# Designing a nanobody against adenosylmethionine decarboxylase

The target is adenosylmethionine decarboxylase: MLTTSNLLGLHSLLTLHTLQLEKLMNLVDFASFLNQVLVDLKLEQVGEVLHEFENKSFTATFCLKESHICIHTWPEINTITTDVYLCNYSADNTEKVRVISNSIIRFFEASVVKQIEIQR

The starting nanobody, numbered sequentially along its chain: QVQLQESGGGLVQAGGSLRLSCAASGSTFSNFFVGWYRQAPGKEREQVAGIGIADYIIYADSVKGRFTISRDNDTVYLQMNSLKPEDTAVYYCAAVDMKDVSPGRGKTYWGQGTQVTVSS

Modelled complex:
């Protein structure tokens, strides 16, 4: 095993803005969408915690064998905060992190307010 | 308790300009997310612009390049250039005090609205 600089993987941190209010308030549709993305990328989900608030905003954690995806929606300010982290165990998962991130952006029809990518 | 007051509406010829202002009573906008909305007769209210704490800005496609949102500590502005008859509406500012935002709970304060009429 060699270097170091990409040992645990890419972590993508996103703040997104959307005018698609209904999507910010529909946990079931988001979860169905994301589960299909994980299947398409052959990423094994080992658990999830999904919570819908009274105003229909939601928070969710999708636990993966390789790490996690987390999301929180804020309808009152048209905002999504989300992060996508896949560790590298036997393969470089960098492109899958970016595919997931881009898929979430497209799902919400969102503008990217801020995106930070961190090699861990 | 935050009260918002819009000003600067009026009658203008197509191709003209107006500058709307939104002020909060008893507070400043330094920690607010602020949006401008409009509602034409018989139509649903739509967001045309928004400005966040780090001056992240978004515009609806219908106004991009013509409208500019900005703020100082006390006031949020909407500069509206190249106005069209289709921009005729009551314009509202709406604000969320970010110190009051918590998961599943956010309070949006609305102004009373200011009429913008664009004649051809």
């Amino acid at each position: 095993m060699l270097t170091t600089s990409n040992l645990l993987g890419l972590h993508s941190l996103l703040t997104l803005h959307t005018l698609q209010l209904e999507k910010l308030m529909n946990l079931v549709d988001f979860a169905s969408f994301l589960n299909q993305v994980l299947v398409d990328l052959k990423l094994e989900q080992v658990g999830e915690v999904l919570h819908e608030f009274e105003n229909k905003s939601f928070t969710a954690t999708f636990c993966l064998k390789e790490s996690h995806i987390c999301i929180h929606t804020w309808p009152e300010i048209n905002t999504i905060t989300t992060d996508v982290y896949l560790c590298n165990y036997s393969a470089d998962n960098t492109e899958k992190v970016r595919v997931i991130s881009n898929s979430i952006i497209r799902f919400f029809e969102a503008s990217v307010v801020k995106q930070i990518e961190i090699q861990r | 308790q935050v009260q918002l007051q819009e000003s600067g509406g009026g009658l203008v010829q197509a191709g003209g300009s107006l500058r709307l202002s939104c002020a909060a009573s008893g507070s400043t906008f330094s920690n607010f997310f602020v949006g401008w909305y409009r509602q034409a007769p018989g139509k649903e209210r739509e967001q045309v612009a928004g400005i966040g704490i780090a001056d992240y800005i978004i515009y609806a496609d219908s106004v991009k390049g013509r409208f500019t949102i900005s703020r100082d500590n006390d006031t949020v502005y909407l500069q509206m250039n190249s106005l069209k008859p289709e921009d005729t509406a009551v314009y509202y500012c709406a604000a969320v005090d970010m110190k009051d935002v918590s998961p599943g709970r956010g309070k949006t304060y609305w102004g009373q609205g200011t009429q913008v009429t664009v004649s051809s």

However plausible they look, the structures and binding effects described here are all computed predictions, not measurements.

## The CDR loops

The first candidate makes the mutation G104Y in the nanobody's CDR3. Carrying it, the modeled complex appears less stable than the starting design. Neither version settles into a reliable position on the target, so contacts cannot explain the difference. Tyrosine is much bulkier than glycine and allows fewer backbone shapes, which may constrain the loop. The start remains the running best.

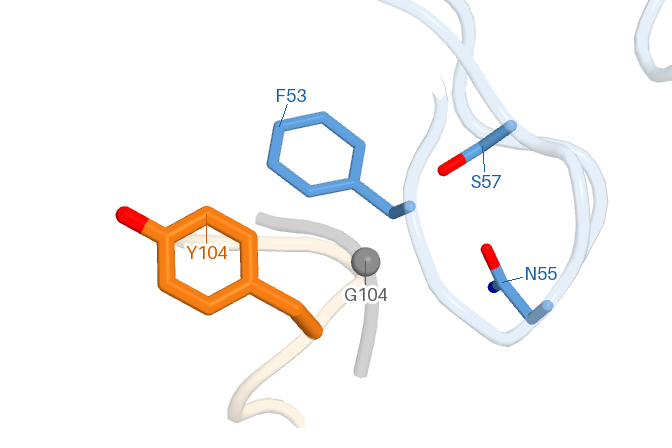
G104Y is shown with the old residue in gray, the new one in orange, and target residues F53, N55 and S57 in blue. Here and below, any dashes link polar atoms that lie close in one sampled model; some don't hold up in repeat predictions, and the text doesn't count them.

Modeled next are F33L in CDR1 and Y56F in CDR2, which together are predicted to impair binding. One trades an aromatic ring for a branched side chain, and the other removes a hydroxyl. The nanobody's placement is still uncertain, leaving the cause open, and the pair is dropped.

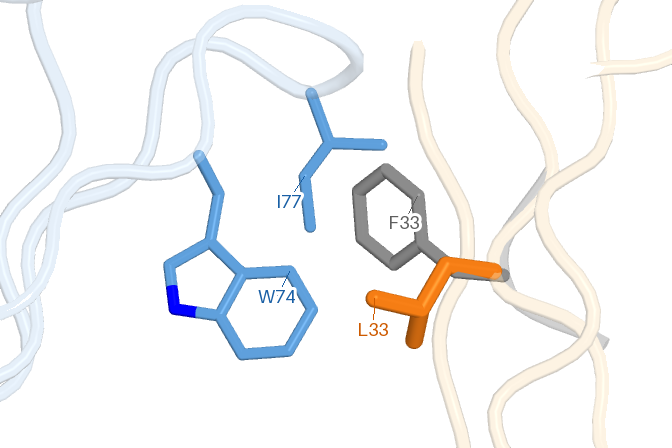
F33L is shown near target W74 and I77, with the old binder superimposed on the new pose.

Combining I57A in CDR2 with S102Y in CDR3 seems to enhance predicted affinity. The nanobody now takes up a well-defined position, yet the new side chains do little there: A57 makes no consistent contact, and Y102 only grazes the target's W74 and E76. The benefit may be indirect, perhaps through loop shape, and cannot be assigned to either mutation. Both enter the running best.

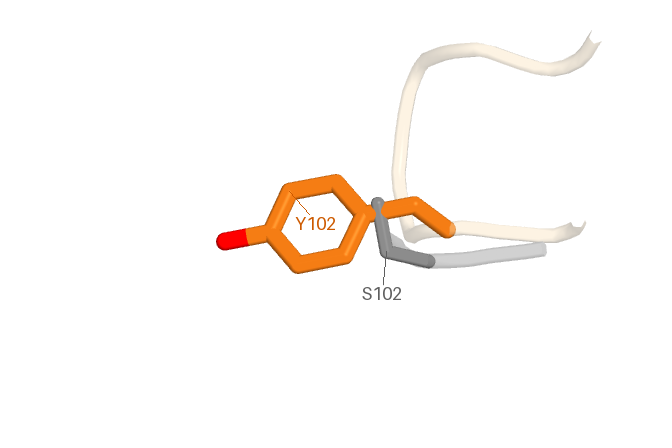
S102Y is shown in close-up, with no target residue near enough to be drawn.

## Around the target's W74 and I77

Of the running best and its CDR3 variant V101A, the better predicted binder is the running best, by far. V101 rests against the target's W74 and I77, an aromatic and an aliphatic side chain that suit valine's branched hydrocarbon. With alanine, the nanobody has no dependable placement. The shorter side chain probably leaves this hydrophobic patch poorly covered, and valine stays.

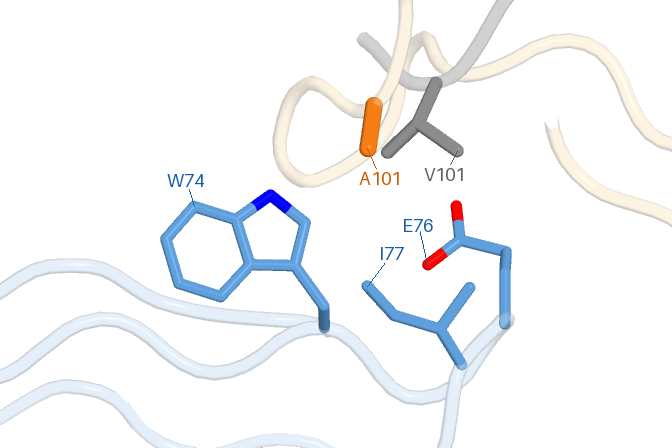
V101A is shown beside target W74, E76 and I77.

Carrying F33I in CDR1 and Y56T in CDR2, the computed complex appears far less stable than the running best. The binder's F33 lies against target I77 and N78, while its Y56 contacts target V112 and V113 and hydrogen-bonds to the V112 backbone. With both rings replaced by shorter, branched side chains, the pose becomes uncertain. Lost reach at either site could contribute, and neither mutation is kept.

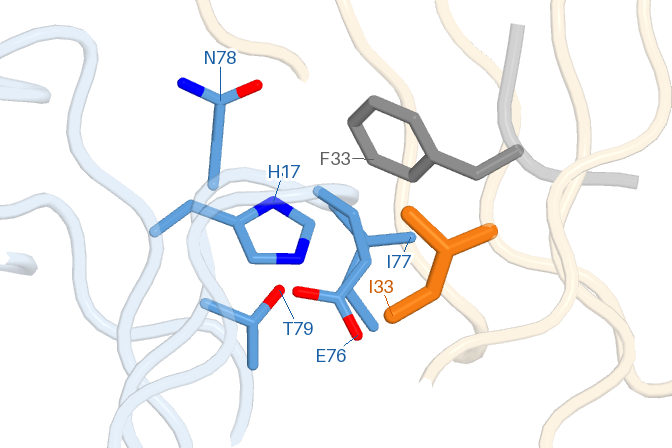
F33I is shown among target H17, E76, I77, N78 and T79.

The next candidate is V96N in CDR3, and it is predicted to impair binding severely. V96 sits against the target's E76 and I77, whereas the asparagine variant cannot be placed with confidence. The side chains are similar in size, suggesting that a polar amide is a poorer partner for I77 than a nonpolar valine. The running best is unchanged.

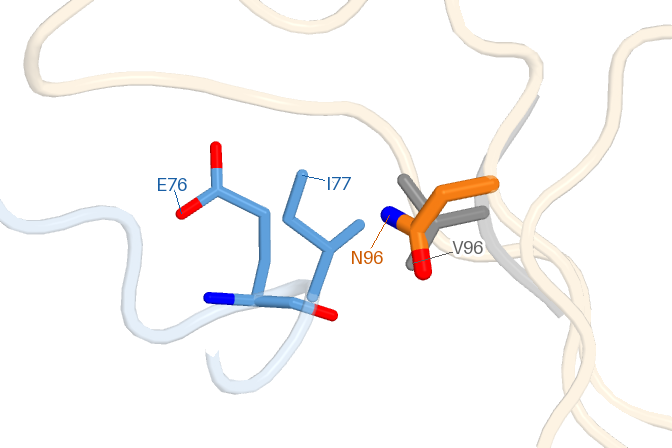
V96N is shown next to target E76 and I77.

## CDR3 and the surface around target F53 and N55

R105K, also in CDR3, seems to leave predicted affinity about the same. Arginine only brushes the target's N55 and E76, and lysine does likewise. Such a loose contact apparently accepts either long, positive side chain, although this does not test whether the charge matters. With no clear gain, R105 stays.

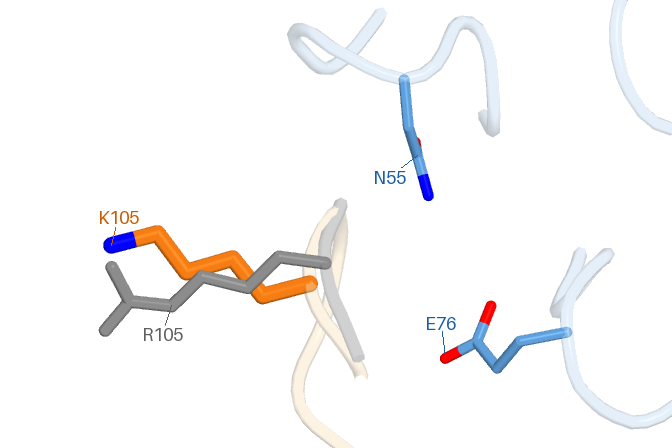
R105K is shown with target N55 and E76.

Between the running best and the CDR3 variant P103D, the predictions strongly favor the running best. P103 nestles against the rings of target F53, H72 and W74, and with aspartate no reliable pose remains. Proline offers a compact nonpolar surface and stiffens the backbone. Aspartate gives up both and brings a charge that is costly to bury, any of which could explain why it is rejected.

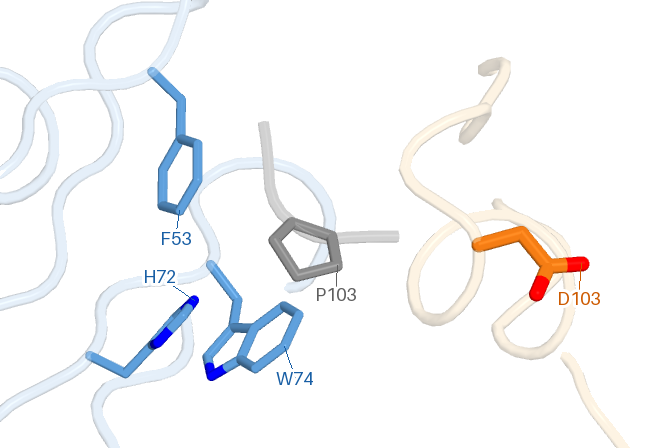
P103D is shown by target F53, H72 and W74, with the variant overlaid on the earlier pose.

With Y102E and G104Y in CDR3, the modeled complex appears much less stable than the running best. The binder's Y102 only skims target W74 and E76, but its G104 forms a backbone hydrogen bond to target N55. The variant has no clear binding position and is discarded. G104Y was unfavorable alone in the starting design, making it a suspect, though a new negative charge near E76 could also hurt.

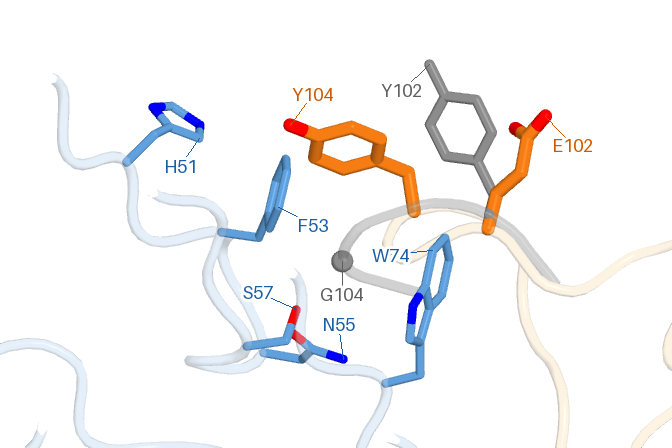
G104Y and Y102E are overlaid on the earlier pose, with target H51, F53, N55, S57 and W74.

Modeled in this case are F33R, I58S and G104N, one in each CDR, and they appear to weaken predicted binding greatly. Beforehand, F33 covers target I77 and N78, I58 leans on target H17 and L19, and G104 bonds to target N55. Afterward, the placement is unresolved. Making hydrophobic contact residues polar is a plausible cause, but it cannot be separated from the loss of glycine. None is carried forward.

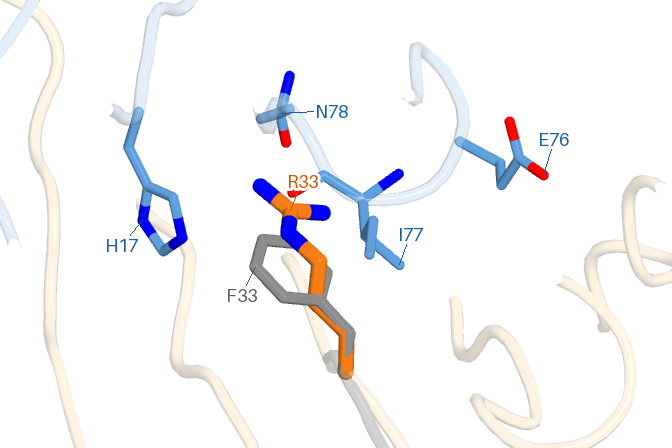
F33R is overlaid on the earlier pose, near target H17, E76, I77 and N78.

Y56M in CDR2, together with V96N and G104H in CDR3, seems to diminish computed affinity. This time there is a pose to inspect. M56 touches target H17 and V113 but lacks tyrosine's hydrogen bond to the V112 backbone. N96 still meets target E76 and I77, so asparagine can fit there in some settings.

The binder's H104 lies against target F53, S57, W74 and E76, hydrogen-bonding to S57 and E76. However, the backbone bond to target N55 is gone, and the neighboring P103 loses its hold on target F53 and H72. The new contacts apparently fail to repay what the combination gives up, and the running best stands.

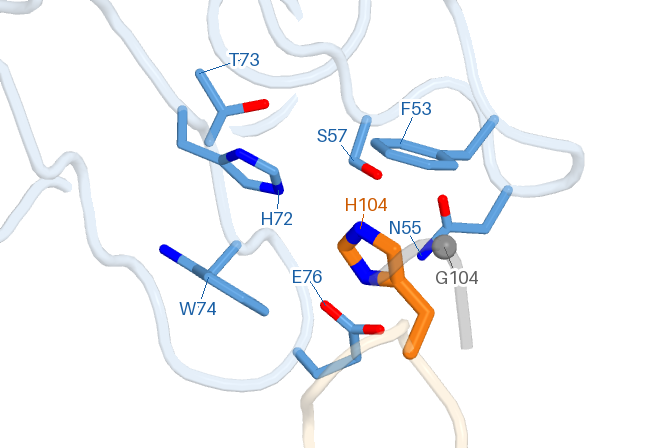
G104H is shown among target residues including F53, N55, S57, W74 and E76.

Of the running best and a variant with P103A and G106S in CDR3, the running best is expected to bind far better. Alanine removes the proline ring that meets target F53, H72 and W74, while serine replaces a glycine that scarcely reaches target E76. No convincing pose results, and the pair is dropped. The P103D result points toward the lost proline, though neither change is isolated here.

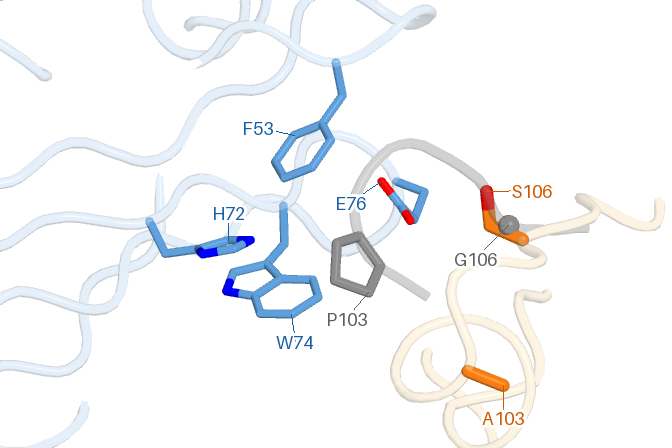
P103A and G106S are overlaid on the earlier pose, with target F53, H72, W74 and E76.

## Around the target's E76

Carrying S30R in CDR1 plus G106S and T108K in CDR3, the predicted complex appears more stable than the running best. S106 now rests against target E76, which glycine only grazed. K108 comes into light contact with the same glutamate, where threonine had no lasting contact. Binder position 30 makes no steady contact before or after.

Closer packing and added positive charge near an acidic residue are reasonable explanations, but the credit belongs to the set, which joins the running best. Since G106S is tolerated here, P103A looks the likelier problem in the previous candidate.

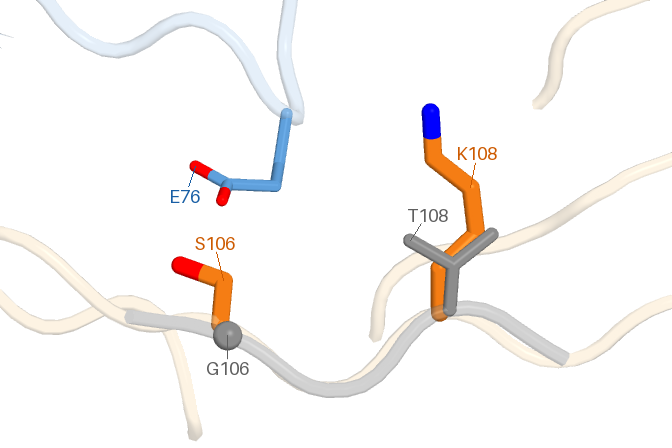
G106S and T108K are shown with target E76.

The next model combines V96L, Y102F and the reversion S106G, all in CDR3, and binding is predicted to suffer badly. In the running best, V96 contacts target E76 and I77, S106 also meets E76, and Y102 lightly touches target W74. The variant loses its defined placement and is set aside. Leucine might crowd valine's spot, or glycine might give up useful packing, and a role for the missing tyrosine hydroxyl cannot be excluded.

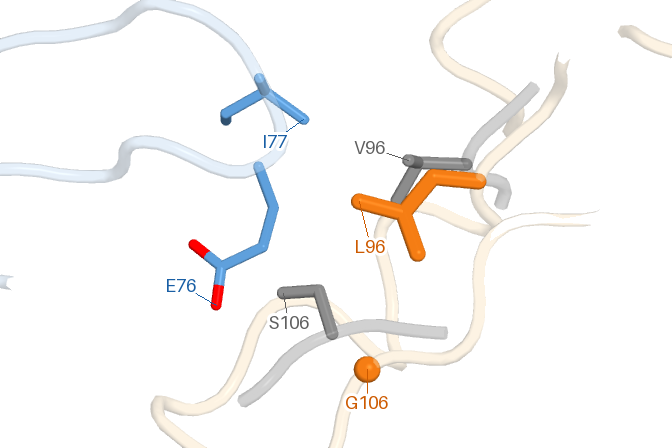
V96L and S106G are shown beside target E76 and I77.

## CDR2 and the target's H17

Y56N in CDR2 seems to enhance modeled affinity. At this stage, Y56 lies against target S111 and V113. Asparagine keeps the V113 contact and adds a hydrogen bond to target H17. Its amide can donate or accept such bonds, making it a versatile partner for histidine. A well-placed polar group appears to be worth more here than aromatic bulk, and N56 is carried forward.

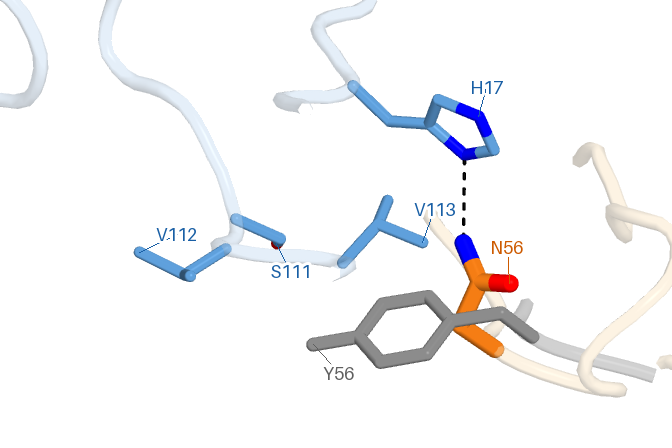
Y56N is shown with target H17, S111, V112 and V113.

Of the updated running best and its CDR2 variant G52D, the better predicted binder is the variant. Glycine hardly reaches target H17, whereas aspartate both presses against it and hydrogen-bonds to it. A carboxylate is a good acceptor for a histidine ring's NH. Elsewhere, the binder's F33 loses contact with H17 and its I58 with target N78, but the new interaction seems to outweigh this. D52 is kept.

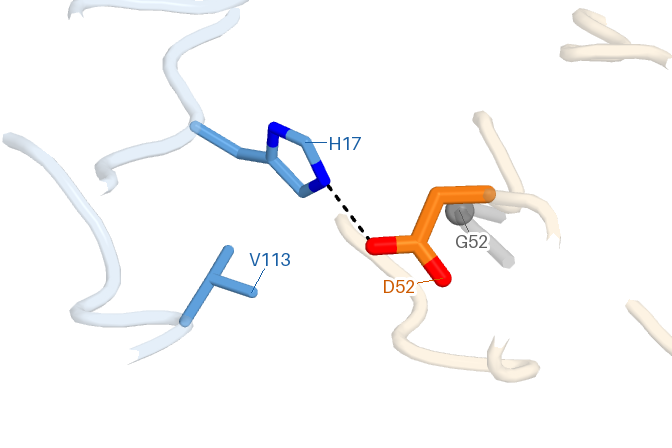
G52D is shown near target H17 and V113.

## CDR1 and CDR3 at the target's loops

Carrying F33E in CDR1 and G104H in CDR3, the computed complex appears far less stable than the running best. F33 had covered target I77 and N78, and the G104 backbone had bonded to target N55. The variant has no trustworthy pose. A charge beside isoleucine and extra bulk in place of glycine are both plausible liabilities, and neither mutation is adopted.

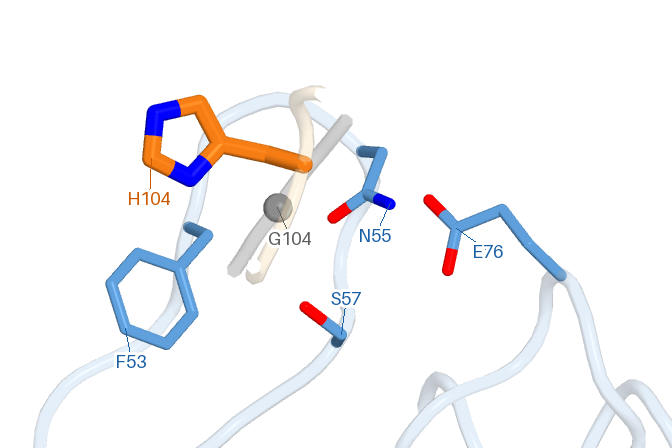
G104H is shown with target F53, N55, S57 and E76.

## The whole interface

The best design overall carries S30R, G52D, Y56N, I57A, S102Y, G106S and T108K. It is predicted to bind far better than the start, with a confidently modeled interface.

Its sequence: QVQLQESGGGLVQAGGSLRLSCAASGSTFRNFFVGWYRQAPGKEREQVAGIDIADNAIYADSVKGRFTISRDNDTVYLQMNSLKPEDTAVYYCAAVDMKDVYPGRSKKYWGQGTQVTVSS

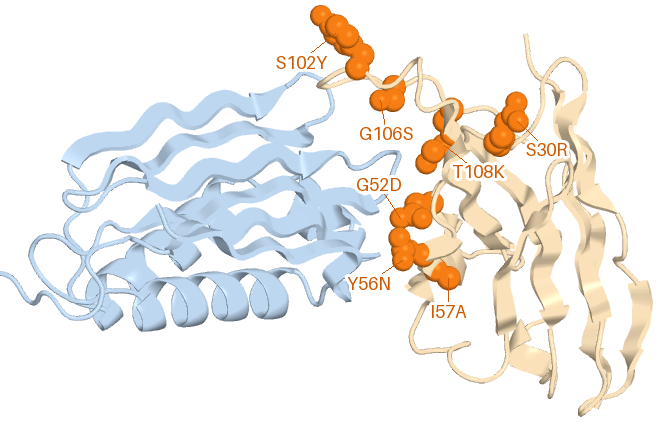
The final complex is shown with the target in pale blue, the binder in pale orange, and side chains that differ from the start as orange spheres.

The predictions favor a nonpolar core built mainly from CDR3. The binder's P103 meets target F53, H72 and W74, its V101 spans target W74 and I77, and its V96, M98 and F33 also gather around I77. Single mutations support keeping valine at 96 and 101 and proline at 103. The case for F33, and for I58 against target H17, T18 and L19, is weaker because they changed only in combinations.

Around that core, the models favor polar side chains with specific partners. In CDR2, N56 and D52 each help when introduced and each hydrogen-bond to target H17, though only D52 remains among the final design's main contacts. S106 and K108, gained together with R30, rest on target E76. The binder's R105, earlier interchangeable with lysine, ends up in a salt bridge with target E54, and its framework Q47 contacts target L19 and hydrogen-bonds to N78.

Finally, the predictions favor glycine at binder position 104, whose backbone bonds to target N55: every candidate replacing it fares worse, though only tyrosine is tested alone. They argue against adding bulk there, and against shrinking the core's nonpolar side chains or making them polar or charged.